Mutating a nanobody against Photobacterium AhpD

Target, the alkyl hydroperoxide reductase AhpD: MSVIDDQIALLSSLLTKQTDLTNDNLVYATWAAALNSQSKYVVENISKQIKRPDVDTLQDIEYAISRMGVTNPYFIARQFVDIKQGGSLNSLHFQPLHALNIKNETAYHYACVVVSLMNGGHMCLASHVNSLLERNETEQSIDAAMRLAAVCCSLSKRTFIDDILNNNH

Starting nanobody, numbered sequentially like the target: QVQLVESGGGLVQPGGSLRLSCAASRSLSLFLELGWYRQAPGKERESVASHYILGFIKYADSVKGRFTISRDNAKNTVYLQMNSLKPEDTAVYYCTTFDLSTEEESWGQGTQVTVSS

A model of the two together, with the target as the first chain:
């Protein structure tokens, strides 16, 4: 029994057994988690089960990672500091989402949920969850994406841990 | 684009009260931030009050204890209750939103508040 057997089983179940998060939504959530994890271990495990998506899909996922990489920490900071400047779209130089030619907006929001959870961006997480609920996505599907994000956070640590501990064998 | 329509401005004596309203064209639950800004003549626009998606509320130091932001989700309406008004509160008040689902911010056209004896 390995100390990560539960996490491997959870990831495998989310990718191959559960039926709530499917099709593009599963692809976007999975590859957003893999790429945002910055872990070759996670990417390699996911690649075995979910084929690398096409270039247009990867572009949507990259937008989610890039843009949430800004909004997640920025809106955490806005919660805790009391300054009168900023807080506007102009302060972040964001184009509106419709100008980005997003291929699949619902799946993009799943990617944003995953990225926001992994980055600790609780306000952005809530916003994207509410957007999915308004799009009639189920709580079951959204929870599957959140479990996927959480397990990838856990597994992302394995390369460093294994390198440190196995070099002592 | 979210449409925002402010109302409730007017002329009031020092010490008086006003309640500003802002009707939004979409559900308030979608907005990461709902807020009120103001701009006095010859001054820069400044944040007055912000209501964040998870219930965090911020006020400018100059209005703390006197102003209260609130919302009615059923009416898609945000309010600013302004008590103990002072001449320095005279400004055009703007309702603002940041909708992360469209990654757009929206501003109303503003409502004038004048505090004068």
């Amino acid at each position: 029994m390995s100390v990560i057997d539960d996490q491997i089983a959870l990831l495998s179940s989310l990718l191959t057994k559960q039926t709530d998060l499917t099709n593009d939504n599963l692809v976007y959530a999975t590859w957003a988690a893999a790429l945002n994890s910055q872990s070759k271990y996670v990417v390699e495990n996911i690649s075995k089960q979910i084929k690398r998506p096409d270039v247009d899909t990867l572009q949507d996922i990259e937008y989610a990672i890039s843009r949430m990489g800004v909004t997640n920490p920025y809106f955490i900071a806005r919660q805790f500091v009391d300054i009168k400047q900023g807080g506007s779209l102009n302060s972040l130089h964001f184009q509106p989402l419709h100008a980005l030619n997003i291929k699949n907006e619902t799946a993009y929001h799943y990617a944003c949920v995953v990225v926001s959870l992994m980055n600790g961006g609780h306000m952005c997480l809530a916003s994207h969850v509410n957007s999915l609920l308004e799009r009639n996505e189920t709580e079951q599907s959204i929870d599957a994406a959140m479990r996927l994000a959480a397990v990838c956070c856990s597994l992302s640590k394995r390369t460093f841990i294994d390198d440190i501990l196995n070099n002592n064998h | 684009q979210v449409q925002l329509v402010e109302s409730g401005g007017g002329l009031v004596q020092p010490g008086g009260s006003l309640r500003l309203s802002c009707a939004a064209s979409r559900s308030l639950s979608l907005f990461l931030e709902l807020g009120w800004y103001r701009q006095a003549p010859g001054k820069e626009r400044e944040s007055v009050a912000s209501h964040y998606i998870l219930g965090f509320i911020k006020y400018a130091d100059s209005v703390k204890g006197r102003f209260t932001i609130s919302r009615d989700n059923a009416k898609n309406t945000v309010y600013l209750q302004m008590n103990s008004l002072k001449p320095e509160d005279t400004a055009v008040y703007y309702c603002t939103t940041f909708d992360l689902s469209t990654e757009e911010e929206s501003w109303g056209q503003g409502t004038q508040v004048t505090v004068s004896s």

All structures and binding outcomes here were computed, not measured.

Candidate 1 introduced L100E in the nanobody's CDR3, where leucine had rested against target C124, S127 and H128. Judged against the starting design, its predicted hold was firmer. Glutamate hydrogen-bonded to target T71, S127 and H128 while packing on F75 and C124, which suggested that this polar patch rewarded a hydrogen-bond acceptor. It became the incumbent, the design to beat.

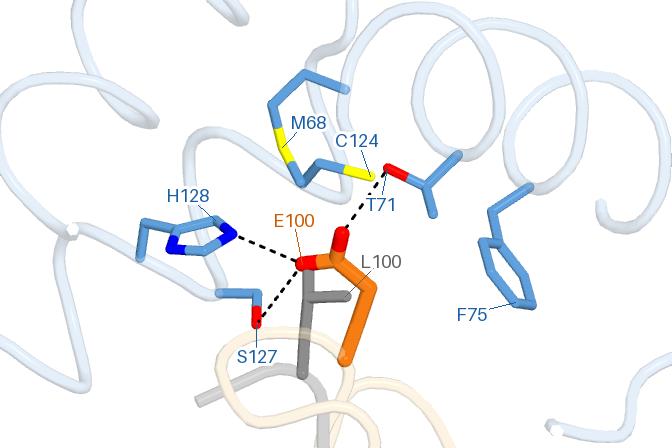
L100E near target T71, S127 and H128, with the old side chain gray, the new one orange and target residues blue. In every panel, a dashed line is a polar contact in that particular model; the description keeps to bonds found in a majority of the models.

Candidate 2 made L32Q in CDR1, replacing a leucine that touched target F75 and M123. The predicted effect was a much looser hold, and the mutation was dropped. No reliable binding pose emerged; a polar amide probably suited those two hydrophobic partners poorly.

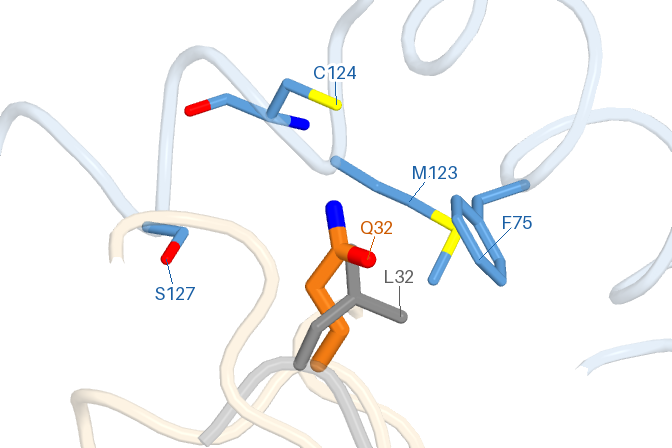
L32Q beside target F75 and M123.

Candidate 3 paired S27Y in CDR1 with L54E in CDR2. The serine had grazed target E134, and the leucine had lain against H122 and M123. What the pair produced was far weaker predicted binding. The model could not place the nanobody confidently, so neither mutation could be singled out, and both were discarded.

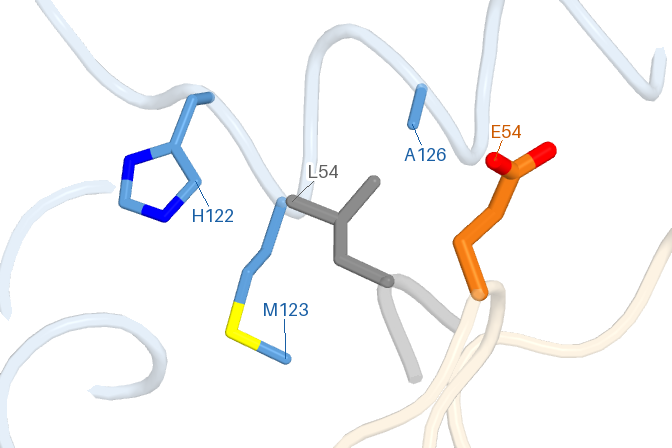
L54E overlaid on the earlier design's pose, near target H122 and M123.

Candidate 4 tried E103M in CDR3, where glutamate had formed a salt bridge with target R67 and touched L89 and F94. Per the model, the mutation greatly enhanced recognition. Methionine gave up the salt bridge and packed against target T71, L89 and F94. This largely hydrophobic site apparently preferred a flexible nonpolar chain to a charge, even one with a partner. E103M joined the incumbent.

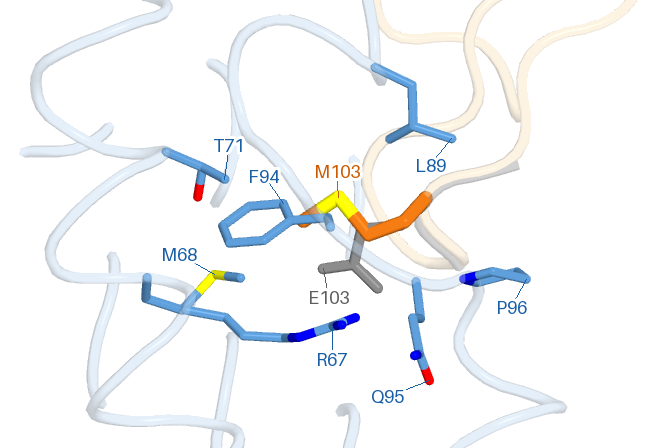
E103M among target R67, T71, L89 and F94.

Candidate 5 made S101A in CDR3. Serine had touched target H128 and hydrogen-bonded to S131, while its backbone bonded to S127. Judged against the incumbent, the predicted hold was neither firmer nor looser. Alanine retained only the backbone bond, so the hydroxyl seemed dispensable. The incumbent stayed.

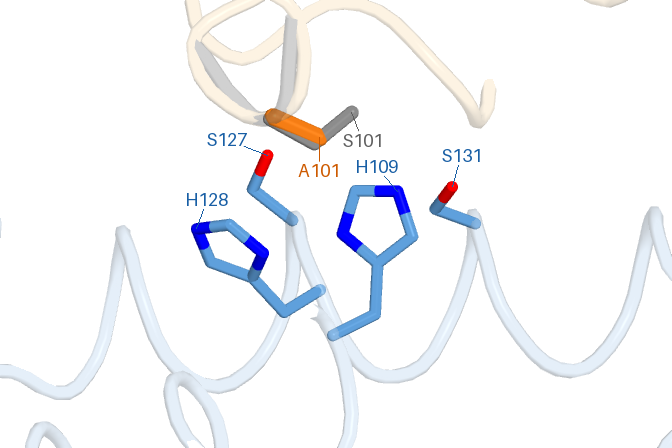
S101A near target S127, H128 and S131.

Candidate 6 combined S29R in CDR1, whose backbone bonded to target N130, with S101N at the serine facing S127, H128 and S131. The modelled effect was a far looser hold. Arginine kept the backbone bond and asparagine bonded to target H109, S127 and H128, but nanobody F98 and E100 lost contact with target F75. The interface may have shifted, though either mutation could have been responsible. Neither was kept.

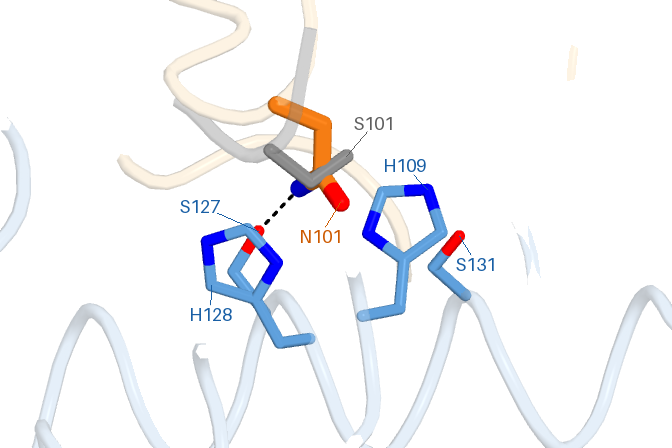
S101N near target H109, S127 and H128.

Candidate 7 brought together Y52W in CDR2 and D99N in CDR3. Tyrosine had packed against target M123, and aspartate had only brushed S127. The pair produced tighter predicted binding. Tryptophan's larger ring reached target R78 as well as M123, while asparagine made no lasting contact. Broader packing or the removal of a charge could each have helped, and both mutations entered the incumbent.

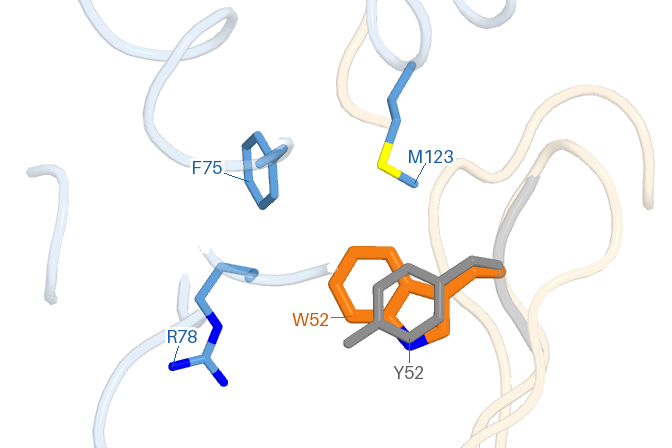
Y52W beside target R78 and M123.

Candidate 8 carried K58Q in CDR2 and F98T in CDR3. Lysine had hydrogen-bonded to the backbone of target R78, Q79 and V81, and phenylalanine had rested on F75. Per the model, the pair probably impaired recognition. Glutamine scarcely reached R78 and Q79, and threonine touched target L89 instead of F75. Either loss could have explained the decline, and the incumbent stood.

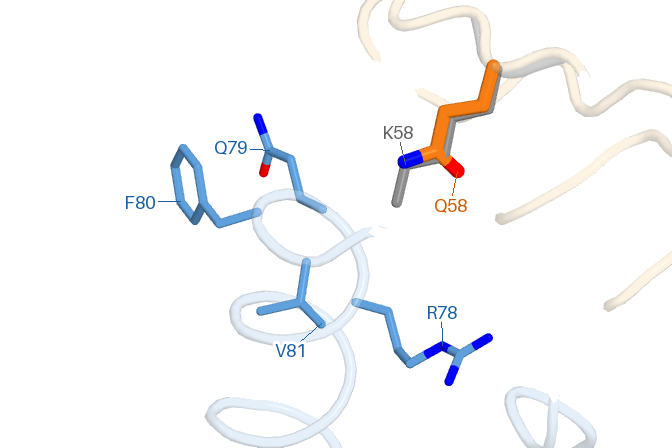
K58Q near target R78, Q79 and V81.

Candidate 9 joined E100L to S101A, altering the CDR3 residues whose side chains bonded to target T71, S127, H128 and S131. Judged against the incumbent, its predicted hold was looser, and it was set aside. Leucine packed on target F75, C124 and S127 but could not replace glutamate's hydrogen bonds. Since S101A alone had been neutral earlier, E100L was the likelier cause.

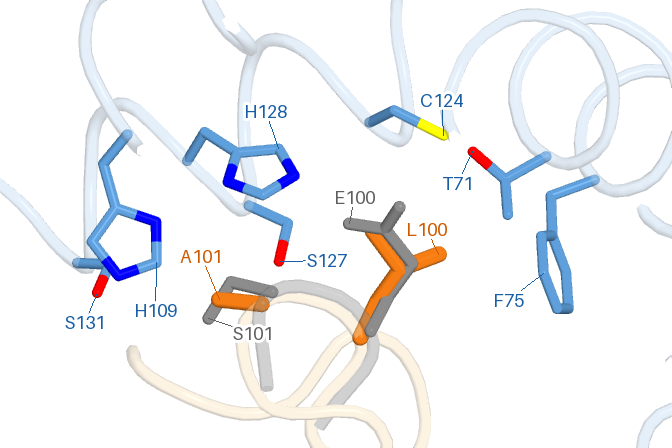
E100L and S101A near target T71, S127, H128 and S131.

Candidate 10 made L54T, shortening a CDR2 residue that lay against target H122 and A126. The predicted effect was a hold neither tighter nor looser. Threonine exchanged that packing for a hydrogen bond to target Q79, apparently an even trade. Leucine was retained.

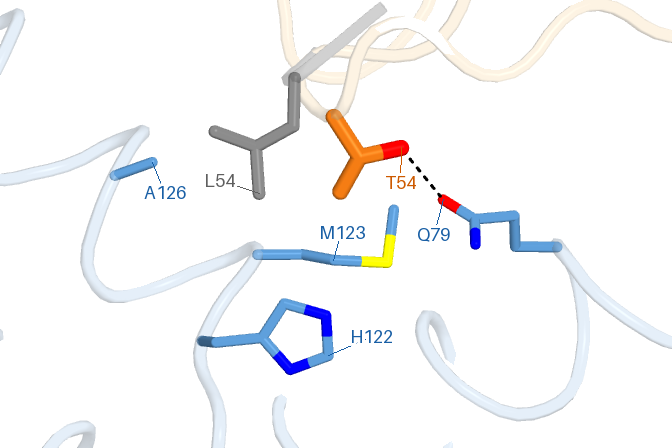
L54T among target Q79, H122 and A126.

Candidate 11 tested S101N alone, at the serine contacting target S127, H128 and S131. What it produced was much weaker predicted binding, and it was rejected. Asparagine bonded to S127 and H128 and touched H109, but nanobody W52 lost target R78 and M103 lost target L89. Given that alanine had been tolerated, the larger amide probably crowded the site and displaced other contacts.

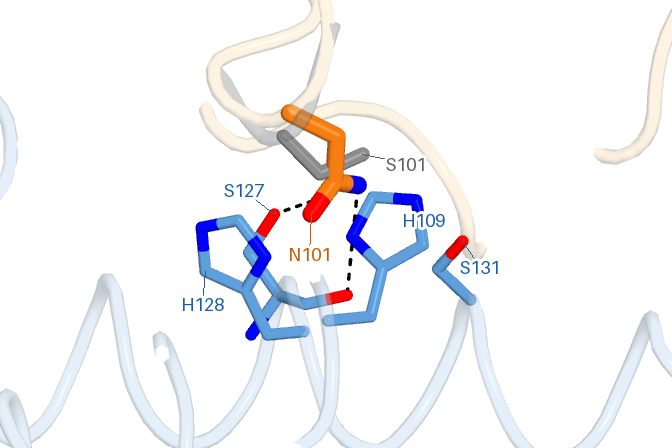
S101N among target H109, S127, H128 and S131.

Candidate 12 combined L32F, at the leucine touching target F75 and M123, with T102V, at a CDR3 threonine bonded backbone to backbone with target L97. Per the model, recognition probably remained intact. Phenylalanine added contact with target C124 and valine packed on L97, while nanobody W52 and E100 lost some packing. Gains and losses may have cancelled, and neither mutation was adopted.

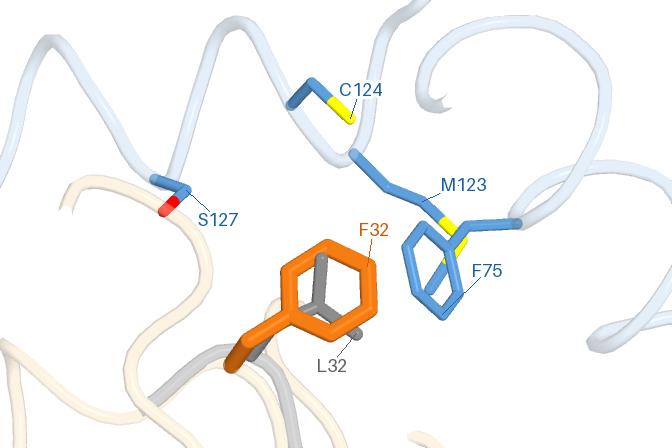
L32F beside target F75, M123 and C124.

Candidate 13 paired K58D with E100L. Lysine had bonded to the backbone of target R78, Q79 and V81, and glutamate to T71, S127 and H128. Judged against the incumbent, the predicted hold was far looser. Aspartate, short and unable to donate hydrogen bonds to backbone carbonyls, found no stable contact, and leucine offered only packing. Losing both polar anchors probably explained the size of the drop. The pair was discarded.

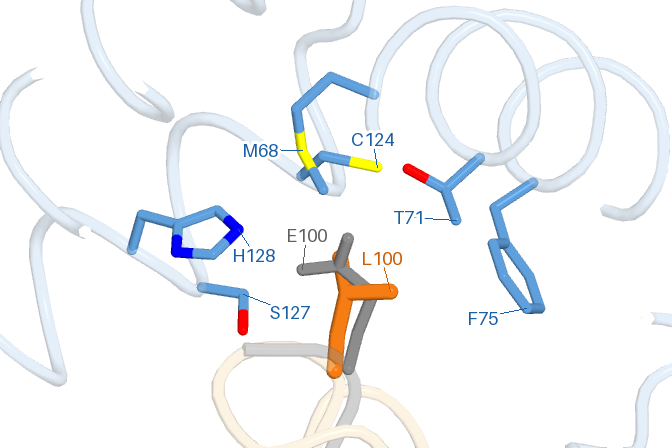
E100L near target T71, F75, S127 and H128.

Candidate 14 introduced L54Y where leucine met target H122 and A126. The computed effect was a looser hold, so leucine stayed. Tyrosine preserved both contacts and bonded to the H122 backbone, but neighboring nanobody I53 lost target S127. With the smaller threonine tolerated, the ring's bulk was a plausible cause.

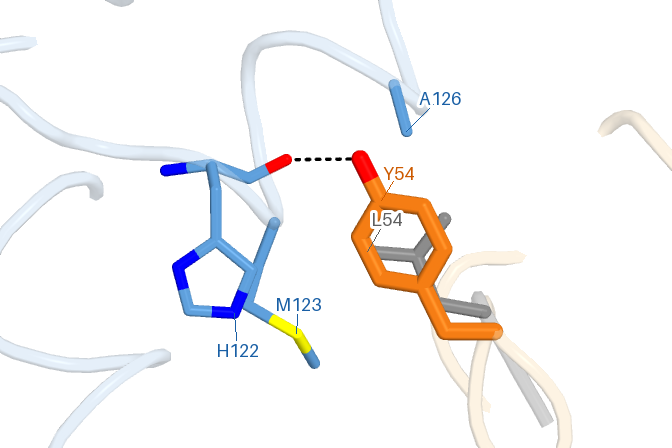
L54Y beside target H122, M123 and A126.

Candidate 15 isolated T102V, at the threonine whose backbone paired with that of target L97. It left predicted binding essentially unaltered. Valine, similar in shape, kept the bond and added packing on L97, suggesting that the main chain mattered more than the hydroxyl. The incumbent was unchanged.

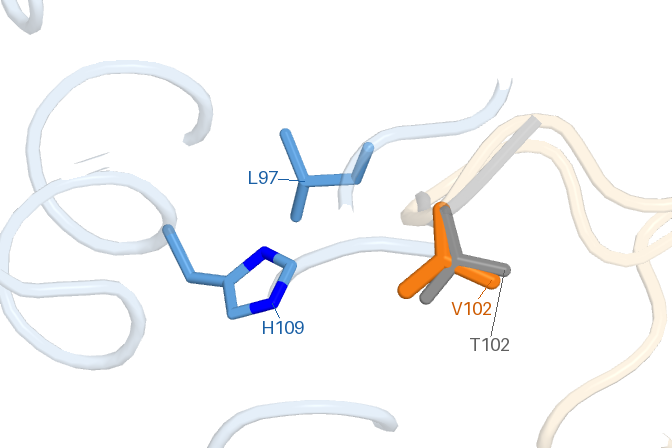
T102V near target L97 and H109.

Candidate 16 carried L32V and I53R. The CDR1 leucine had touched target F75 and M123, and the CDR2 isoleucine M123, A126 and S127. Per the model, the pair severely impaired recognition, leaving no trustworthy pose. Valine may have been too short, or arginine too large and charged, for the surface around M123. Both were dropped.

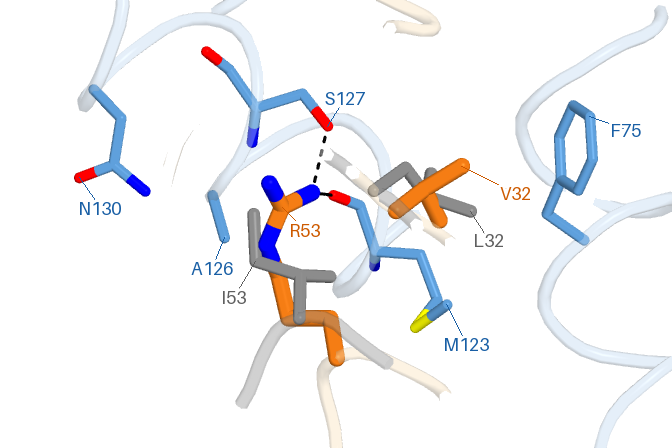
I53R and L32V near target F75, M123, A126 and S127.

Candidate 17 made L32Y, again at the leucine facing target F75 and M123. Judged against the incumbent, its predicted hold was much looser, with no dependable pose, and it was rejected. Phenylalanine had been tolerated alongside T102V, so the likely problem was the added hydroxyl, consistent with the result for polar glutamine.

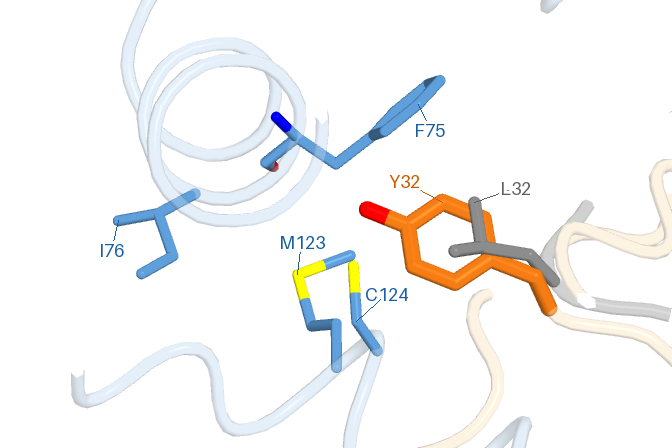
L32Y near target F75, I76 and M123.

Candidate 18 tried S29T in CDR1, where serine's backbone bonded to target N130. The predicted effect was a hold neither tighter nor looser. Threonine kept that bond, and its extra methyl seemed to add nothing. Serine remained.

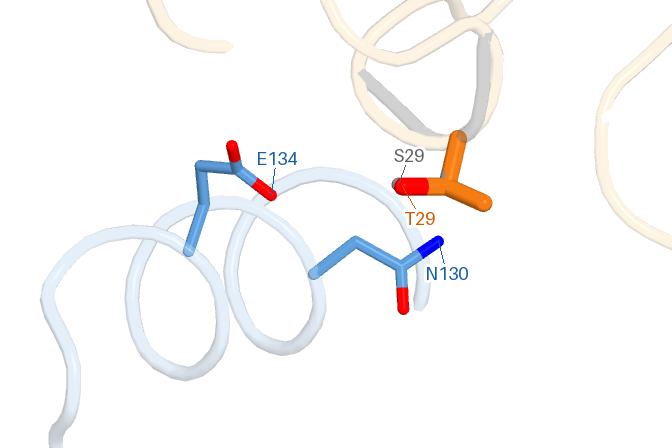
S29T near target N130 and E134.

The best design was candidate 7, carrying Y52W, D99N, L100E and E103M. It had a confidently modelled interface and far stronger predicted binding than the starting nanobody.

Final sequence: QVQLVESGGGLVQPGGSLRLSCAASRSLSLFLELGWYRQAPGKERESVASHWILGFIKYADSVKGRFTISRDNAKNTVYLQMNSLKPEDTAVYYCTTFNESTMEESWGQGTQVTVSS

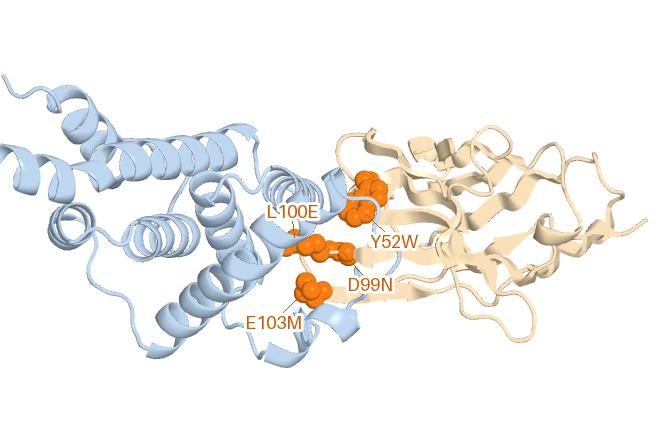
The final complex, with the target pale blue, the nanobody pale orange and the mutated side chains as orange spheres.

For this target, the predictions favored matching each side chain to its local patch. In the nanobody's CDR3, they favored glutamate at 100 to hydrogen-bond with target T71, S127 and H128, and nonpolar methionine at 103 against target L89 and F94. Position 101 did best with a small residue, serine or alanine. Positions 29 and 102 bonded through their backbones and accepted conservative swaps.

Around target F75 and M123, the predictions favored leucine or phenylalanine at nanobody position 32. They also supported W52 with N99, and keeping I53, K58 and F98, although these were only ever changed in paired mutations. The clearest substitutions to avoid were glutamine or tyrosine at 32, tyrosine at 54 and asparagine at 101. The last two showed that new hydrogen bonds could come with weaker predicted binding when contacts elsewhere were lost.